# Nanobody designs against an EssD-like domain

The target is a type VII secretion system protein EssD-like domain-containing protein from Eubacteriales.

Target sequence: MITGTRYFNVEGMLPFENQVAEYIKRQKSNENRHVLYRVTPIYEGENLLASGVQMEAFSVEDKGEEICFNVYVYNVQPGVVINYATGESSLAQ

Starting nanobody: EVQLVESGGGLVQAGGSLRLSCVASGITISDDGMAWYRQPPGNERDWVATIYEDSTYYADSVKGRFTVSRDNAKNTLYLQMNSLEPEDTATYYCWDAWAHIWGQGTLVTVSS

The predicted pose of the binder on its target:
């Protein structure tokens, strides 16, 4: 579990998480859909907070036709300056 | 250059066994989600088996007969195929989901 802003979680990652969830939810009763799914936090140097995450997914049975993404989601909050080395934040002026 | 090269295909009688290999170069496959697909003559490429970390998953048509495995020291993915049936005739492809590459395929022909 990685520390991140509300914007990062709700506006950044959630749409991709929902894309995978809806694909699985829409499977028929005679299907058993599989999605390869990996989320990798990315830290600069020895920073305490991740700069963002790489989110990767691939729908197995249709060879990636419905789900195939490799995106980088930034750990940011609009209007806030974040010090990723320490975890401190302040309002942007 | 990143490559996946399949081998081990050939002609085999029904009920026989084959072991396919997929040797990776230019990448390390030890943590990758990897899969085998097959393309029967005149048909689309269908999923066969997947390995991800320590877990394996199989299409219903091959469960109990096929086993996917990985040898990290040899950077090689395997597909052990037992109790082969004529319906298993296809070109078999190796896929690395994270590198987004396919191998060139190896032909398996199962005769009655």
């Amino acid at each position: 579990m990685i520390t991140g802003t509300r914007y990062f979680n709700v506006e950044g990652m959630l749409p991709f998480e929902n894309q995978v969830a809806e694909y699985i939810k829409r499977q028929k009763s005679n299907e058993n859909r599989h999605v390869l799914y990996r989320v990798t936090p990315i830290y600069e140097g020895e920073n305490l907070l991740a700069s963002g995450v790489q989110m990767e997914a691939f729908s197995v049975e249709d060879k990636g036709e419905e789900i195939c993404f490799n995106v980088y989601v930034y750990n940011v909050q609009p209007g806030v300056v974040i010090n990723y080395a320490t975890g401190e934040s302040s309002l942007a002026q | 250059e990143v490559q996946l090269v399949e081998s081990g295909g050939g002609l085999v009688q029904a009920g026989g066994s084959l072991r396919l290999s997929c040797v990776a170069s230019g990448i390390t496959i030890s943590d990758d989600g990897m899969a085998w697909y097959r393309q029967p003559p005149g048909n689309e490429r269908d999923w066969v088996a997947t390995i991800y970390e320590d877990s394996t998953y199989y299409a219903d048509s091959v469960k109990g007969r096929f086993t996917v495995s990985r040898d990290n020291a040899k950077n090689t993915l395997y597909l052990q195929m037992n109790s082969l049936e004529p319906e298993d005739t296809a070109t078999y492809y190796c896929w690395d989901a994270w590198a987004h590459i396919w191998g060139q395929g190896t032909l398996v022909t199962v005769s009655s």

Every structure and every effect on binding below is computed, a judgement drawn from a predicted interface and not from a measurement.

## The binder's CDR loops

Design 1 makes Y57A in CDR2 and A97L in CDR3. The starting nanobody, the first incumbent, has no reliable placement on the target, so neither old residue has known partners. The mutant is predicted to be a weaker hit than the incumbent. It is also unplaced, leaving no contacts to explain the drop.

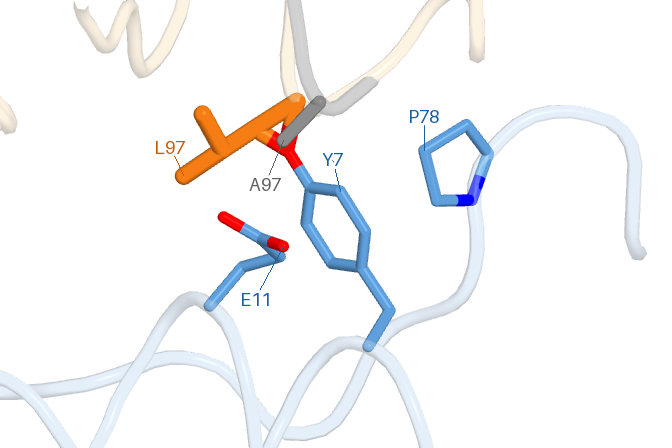
A97L near target Tyr7, Glu11 and Pro78, with the old binder laid onto the new pose, the old side chain gray, the new one orange and target residues blue. The close-ups each come from a single predicted structure, whose polar contacts are dashed; the description keeps to bonds found in a majority of the models.

Design 2 returns to the start with D32N, G33A and M34L in CDR1 and S55E in CDR2, again at positions without assignable contacts. The predicted classification is affinity-reducing. The binding mode stays uncertain, and all four mutations are dropped.

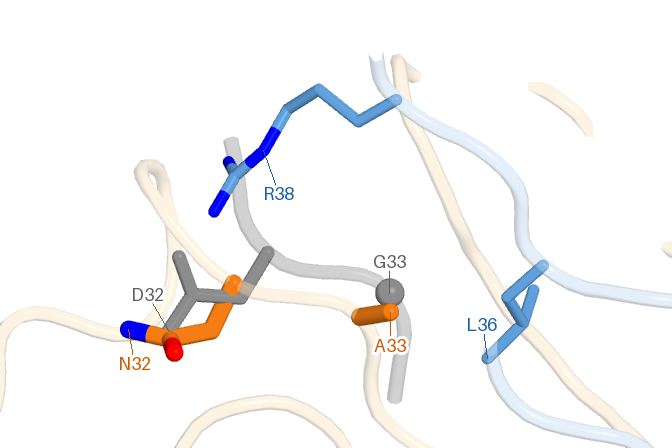
G33A and D32N beside target Leu36 and Arg38.

Design 3 makes W95F and H100M in CDR3, where neither original residue has an established partner. Modelled engagement of the target intensifies, and this becomes the incumbent. A defined pose appears, with binder Phe95 against target Phe58 and binder Met100 against target Phe58 and Cys68. A compact aromatic ring and a flexible nonpolar chain plausibly suit this hydrophobic patch, though neither can be credited alone.

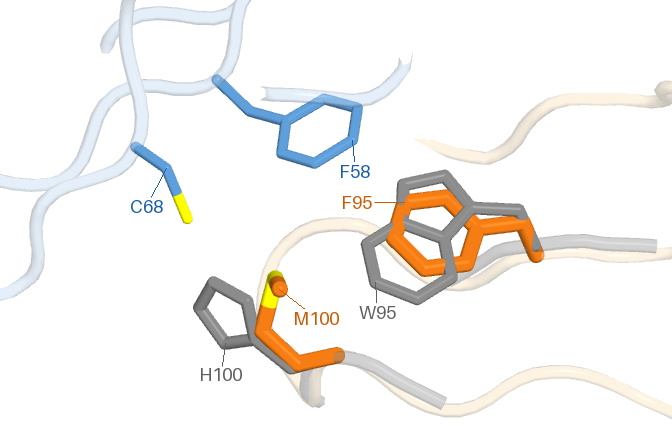
H100M and W95F with target Phe58 and Cys68.

## Target Phe58 and the neighbouring strand

Design 4 combines D32N, M34L, S55E and the reversion F95W. Binder Asp32 grazes target Arg38, binder Met34 and Ser55 have no consistent partner, and binder Phe95 rests on target Phe58. We'd expect binding to be far weaker than the incumbent's. The pose is no longer dependable. The larger indole may be harder to seat at position 95, but the other mutations could matter as much.

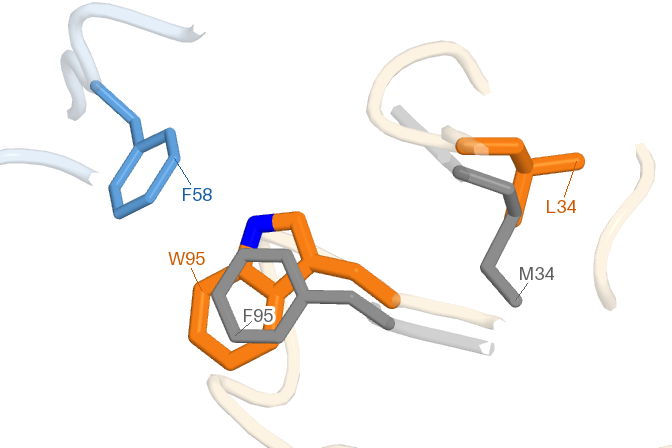
F95W and M34L, shown with target Phe58.

Design 5 pairs Y52V with F95M. Binder Tyr52 lies against target Leu36 and hydrogen-bonds to the backbone of target Tyr37, while binder Phe95 meets target Phe58. One would expect this variant to bind more weakly than the incumbent. The valine still reaches Leu36 and the methionine still reaches Phe58, but the hydrogen bond is gone. Valine's lack of a polar group, the loss of ring-to-ring packing at 95, or both may be responsible.

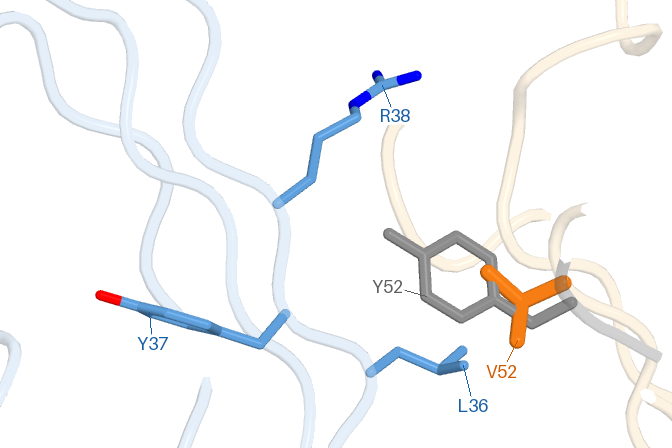
Y52V alongside target Leu36, Tyr37 and Arg38.

Design 6 makes D32Y and F95D, replacing the aspartate that brushes target Arg38 and the ring on target Phe58. It is a much weaker predicted hit than the incumbent, and it cannot be placed with confidence. Burying a carboxylate against a hydrophobic ring is a likely cost, although added bulk at 32 may contribute.

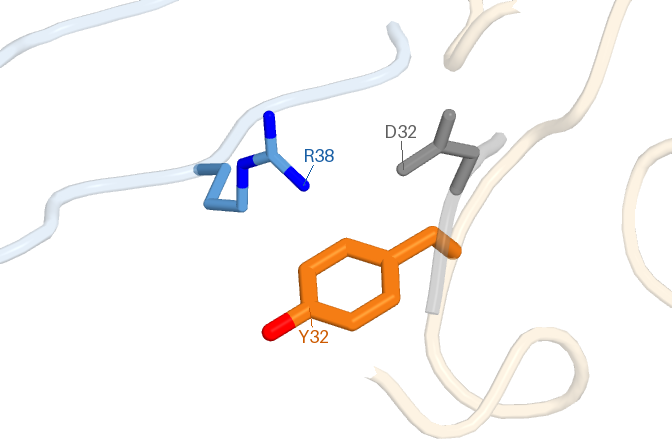
D32Y next to target Arg38.

Design 7 introduces G33R and W98E. Binder Gly33 only skims target Leu36, whereas binder Trp98 spreads across target Leu36, Tyr37, Arg38, Glu56 and Ala57. The computed classification is strongly affinity-reducing, and no trustworthy pose remains. Arginine may crowd the space that glycine leaves, and glutamate gives up the indole's broad surface. The two effects cannot be separated here.

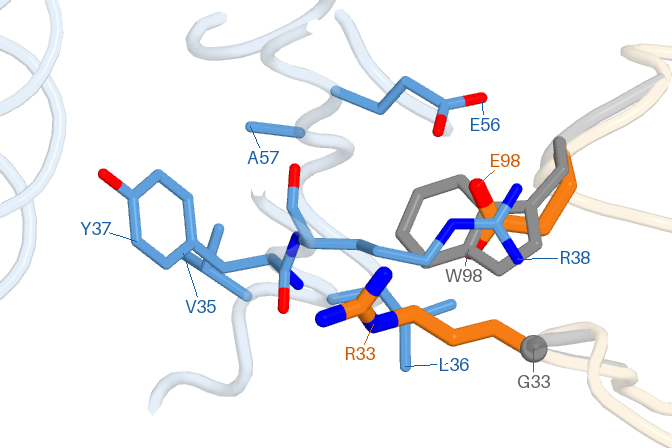
W98E and G33R, laid onto the earlier design's pose, near target Leu36, Tyr37, Arg38 and Glu56.

Design 8 carries D32N, M34L, F95W and M100K. Binder Asp32 lightly touches target Arg38, binder Met34 has no stable contact, and binder Phe95 and Met100 share target Phe58, with Met100 also on target Cys68. Predicted engagement persists about unchanged, so the incumbent stays. In the binder, Trp95 now sits on target Phe58, Lys100 just reaches target Cys68, Asn32 grazes target Leu36, and Leu34 remains unengaged. Tryptophan can evidently fit at 95 in some settings. The contacts do not explain why thinner packing at 100 costs so little.

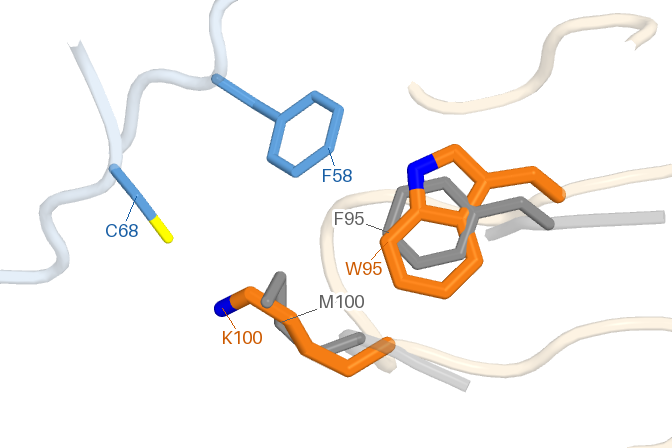
M100K and F95W with target Phe58 and Cys68.

Design 9 makes T50S and Y52R in CDR2. Both old residues lean on target Leu36, and the tyrosine also bonds to the backbone of target Tyr37. We'd expect binding on par with the incumbent's, and the mutations are not kept. Binder Ser50 stays on Leu36, while binder Arg52 leaves it but retains the hydrogen bond. Framework Arg45 loses its packing on target Lys63. Set beside Y52V, this suggests that a long polar side chain can stand in for the ring at 52.

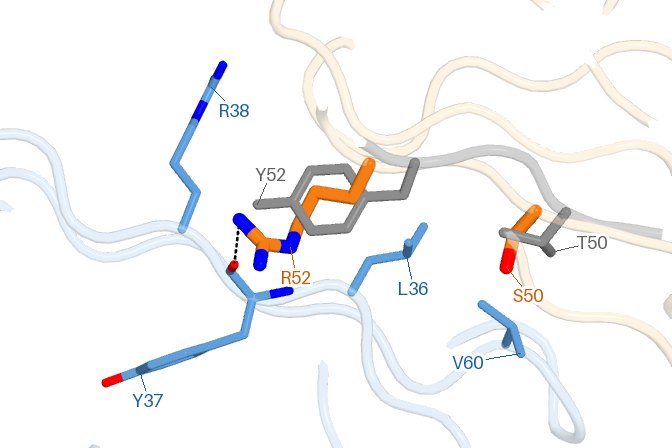
Y52R and T50S near target Leu36, Tyr37, Arg38 and Val60.

Design 10 makes G33F and W98F, changing the glycine at the edge of target Leu36 and the tryptophan that spans the target strands bearing Arg38 and Glu56. One would expect it to bind far more weakly than the incumbent. Its placement is unresolved. As in design 7, a large residue at 33 may obstruct the approach, but position 98 again changes at the same time.

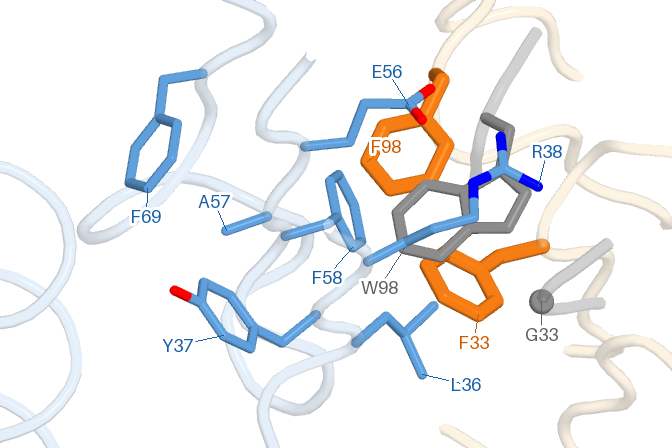
W98F and G33F with target residues including Leu36, Arg38, Glu56 and Phe58.

Design 11 combines Y52W, Y57L, W98Y and M100E. On the target, the old residues respectively contact Leu36 and the Tyr37 backbone, His34, the surface around Arg38 and Glu56, and Phe58 with Cys68. The prediction is a far weaker hit than the incumbent, with no settled pose. A carboxylate facing the hydrophobic patch could hurt, but four simultaneous mutations leave the cause open.

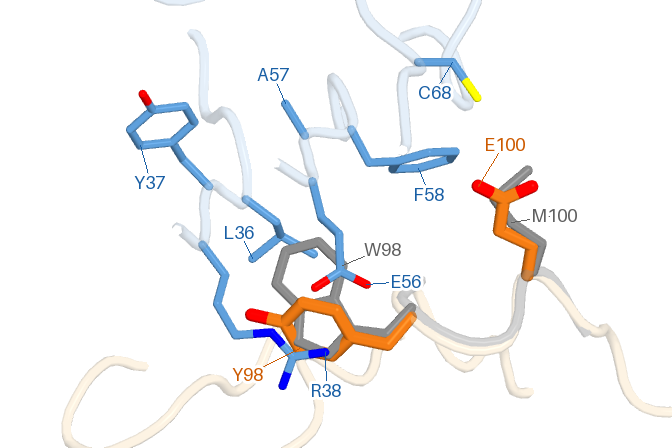
W98Y and M100E, laid onto the earlier design's pose, near target Leu36, Arg38, Glu56, Phe58 and Cys68.

Design 12 makes only F95W and M100K, replacing the pair that covers target Phe58 and Cys68. It is classed as affinity-reducing in the prediction, and the pose becomes uncertain. This supports the fit of phenylalanine and methionine to that patch. The same mutations are tolerated in design 8, so D32N and M34L apparently compensate there, in a way their sparse contacts do not reveal.

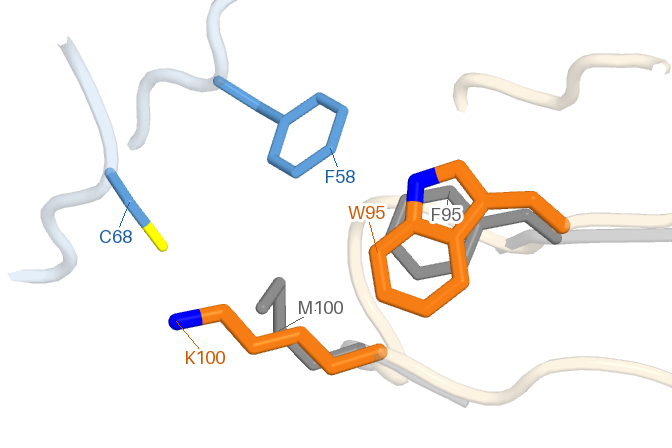
M100K and F95W beside target Phe58 and Cys68.

## Around target Leu36 and Arg38

Design 13 makes T50Q and Y52Q, where both old residues touch target Leu36 and the tyrosine bonds to the target Tyr37 backbone. Predicted engagement intensifies, and both glutamines join Phe95 and Met100 in the new incumbent. Binder Gln50 reaches target Val60 as well as Leu36, and binder Gln52 lies against target Arg38. The gain comes despite losing the backbone bond and the packing of framework Arg45 on target Lys63, so that bond is not essential. Glutamine's length and flexibility may let the pair follow this surface more closely.

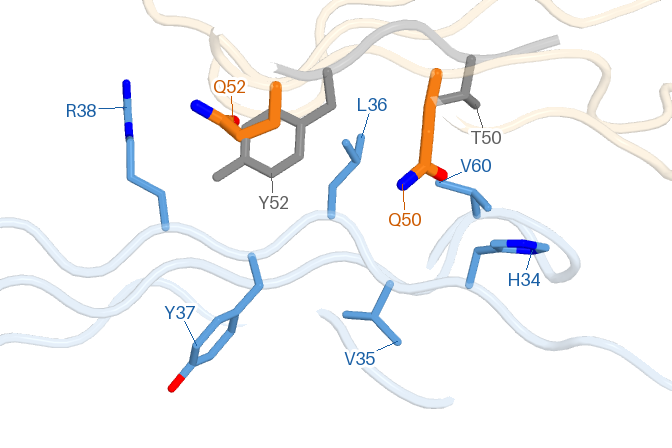
Y52Q and T50Q among target His34, Leu36, Tyr37, Arg38 and Val60.

Design 14 brings G33P, M34L, Y57V and W98D. Binder Gly33 and Met34 both skim target Leu36, binder Tyr57 rests on target His34, and binder Trp98 still covers target Leu36 to Arg38, Glu56 and Ala57. Expected binding is about level with the incumbent's, which stays.

Binder Asp98 forms a salt bridge with target Arg38 but also sits against the like-charged Glu56. Binder Pro33 packs against target Leu36 and Arg38, and binder Val57 keeps target His34. Binder Trp47 and Gln50 lose target Glu61 and Val60, respectively. The salt bridge and the compact proline may together offset what is lost.

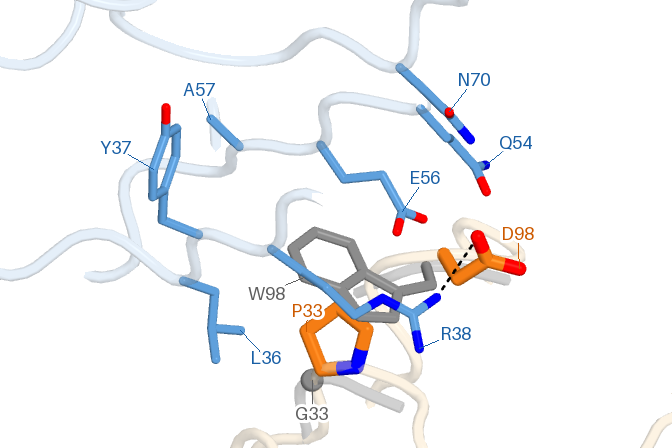
W98D and G33P with target residues including Leu36, Arg38 and Glu56.

Design 15 makes D32W, Q50W, Y58Q and W98Y. Binder Asp32 and Tyr58 have only glancing contact with target Arg38 and His34, respectively. Binder Gln50 meets target Leu36 and Val60, and binder Trp98 lies across the strands. One would expect much weaker binding than the incumbent's.

Binder Trp32 now covers target Leu36, Arg38, Glu56, Ala57 and Phe58, while binder Tyr98 scarcely reaches Glu56. Binder Trp50 adds target His34, but binder Tyr57 and Gln58 no longer hold it. Binder Asp31 trades its backbone hydrogen bond to target Arg38 for a salt bridge, and binder Gln52 shifts to target Leu36 and the Tyr37 backbone. The new tryptophans may be displacing useful neighbours, so fresh contacts need not mean a better interface.

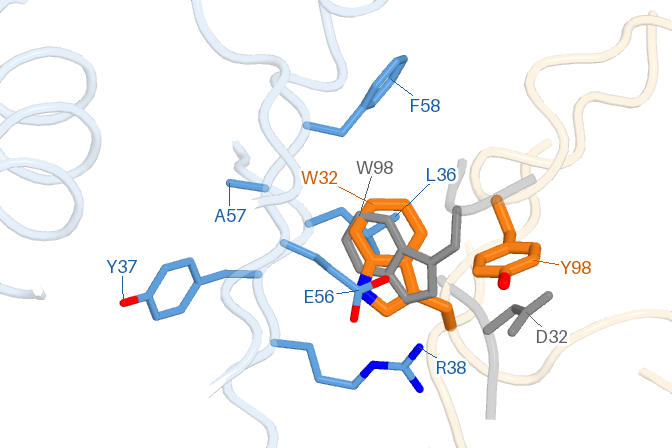
W98Y and D32W near target Leu36, Arg38, Glu56, Ala57 and Phe58.

Design 16 makes D31G, D32E, Y57N and W98F. Binder Asp31 hydrogen-bonds through its backbone to target Arg38, which binder Asp32 only brushes. Binder Tyr57 sits on target His34, and binder Trp98 spans the strands. This is a stronger predicted hit than the incumbent and replaces it.

Binder Glu32 forms a salt bridge with Arg38, plausibly because its extra methylene supplies the reach, and binder Gly31 keeps the backbone bond. Binder Asn57 retains His34, and binder Phe98 keeps all the tryptophan's partners except target Ala57. Binder Gln52 moves from target Arg38 to bond with the target Tyr37 backbone, binder Ala97 gains target Leu36, and binder Trp102 loses target Lys63. The salt bridge is an attractive explanation, but no design isolates it.

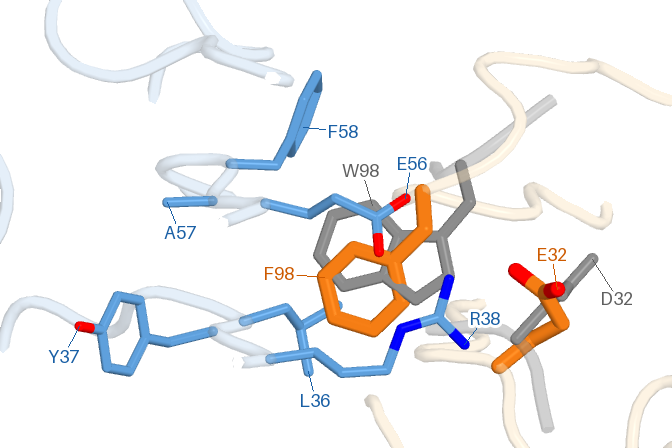
W98F and D32E near target Leu36, Tyr37, Arg38 and Glu56.

Design 17 makes Q50M and F98M. Binder Gln50 touches target Leu36 and Val60, and binder Phe98 touches target Leu36, Tyr37, Arg38 and Glu56. The predicted classification is affinity-reducing, and the incumbent stands. Binder Met50 adds target His34, while binder Met98 loses target Tyr37. A flexible chain may cover the strands less well than a flat ring, though losing the amide at 50 could also matter.

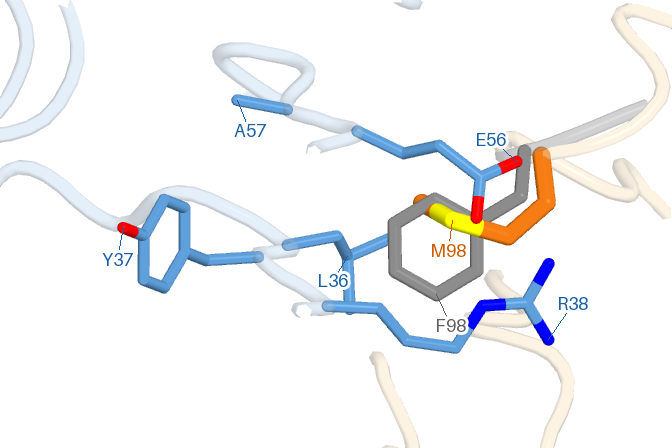
F98M with target Leu36, Tyr37, Arg38, Glu56 and Ala57.

## The whole interface

Design 16 is the best overall, carrying D31G, D32E, T50Q, Y52Q, Y57N, W95F, W98F and H100M. It is predicted to bind far better than the start, with moderate confidence in the modelled interface.

Final sequence: EVQLVESGGGLVQAGGSLRLSCVASGITISGEGMAWYRQPPGNERDWVAQIQEDSTNYADSVKGRFTVSRDNAKNTLYLQMNSLEPEDTATYYCFDAFAMIWGQGTLVTVSS

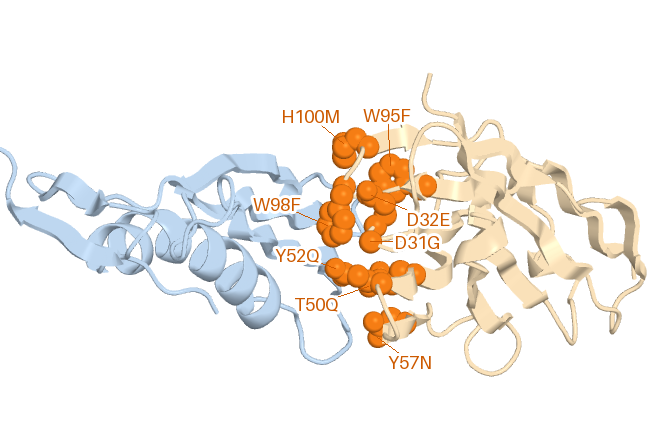
The final complex, with the target pale blue, the binder pale orange and side chains that differ from the start as orange spheres.

The predictions favor nonpolar cover from CDR3: Phe95 and Met100 over the target's Phe58 and Cys68 patch, Ala97 against target Leu36 and Phe58, and phenylalanine or tryptophan at 98 across target Leu36, Tyr37, Arg38 and Glu56. Around this core they favor polar residues with reach. Binder Glu32 pairs with target Arg38, which also bonds to the backbone of binder Gly31, and glutamines at 50 and 52 follow target Leu36, Val60 and the Tyr37 backbone.

Binder position 57 can meet target His34 without an aromatic ring. The framework completes the site, with its Trp47 on target His34, Val60 and Glu61, its Tyr37 bonded to the target Val60 backbone, and its Tyr37 and Arg45 on target Lys63.

The predictions disfavor designs with large residues at 33, aromatics at 32, acidic residues at 95 or 100, valine at 52, or tyrosine or methionine at 98. Tryptophan at 95 with lysine at 100, and aspartate at 98, each break even in just one combination. Every design changes several residues at once, so these preferences are inferences from combinations, and any one of them may depend on its neighbours.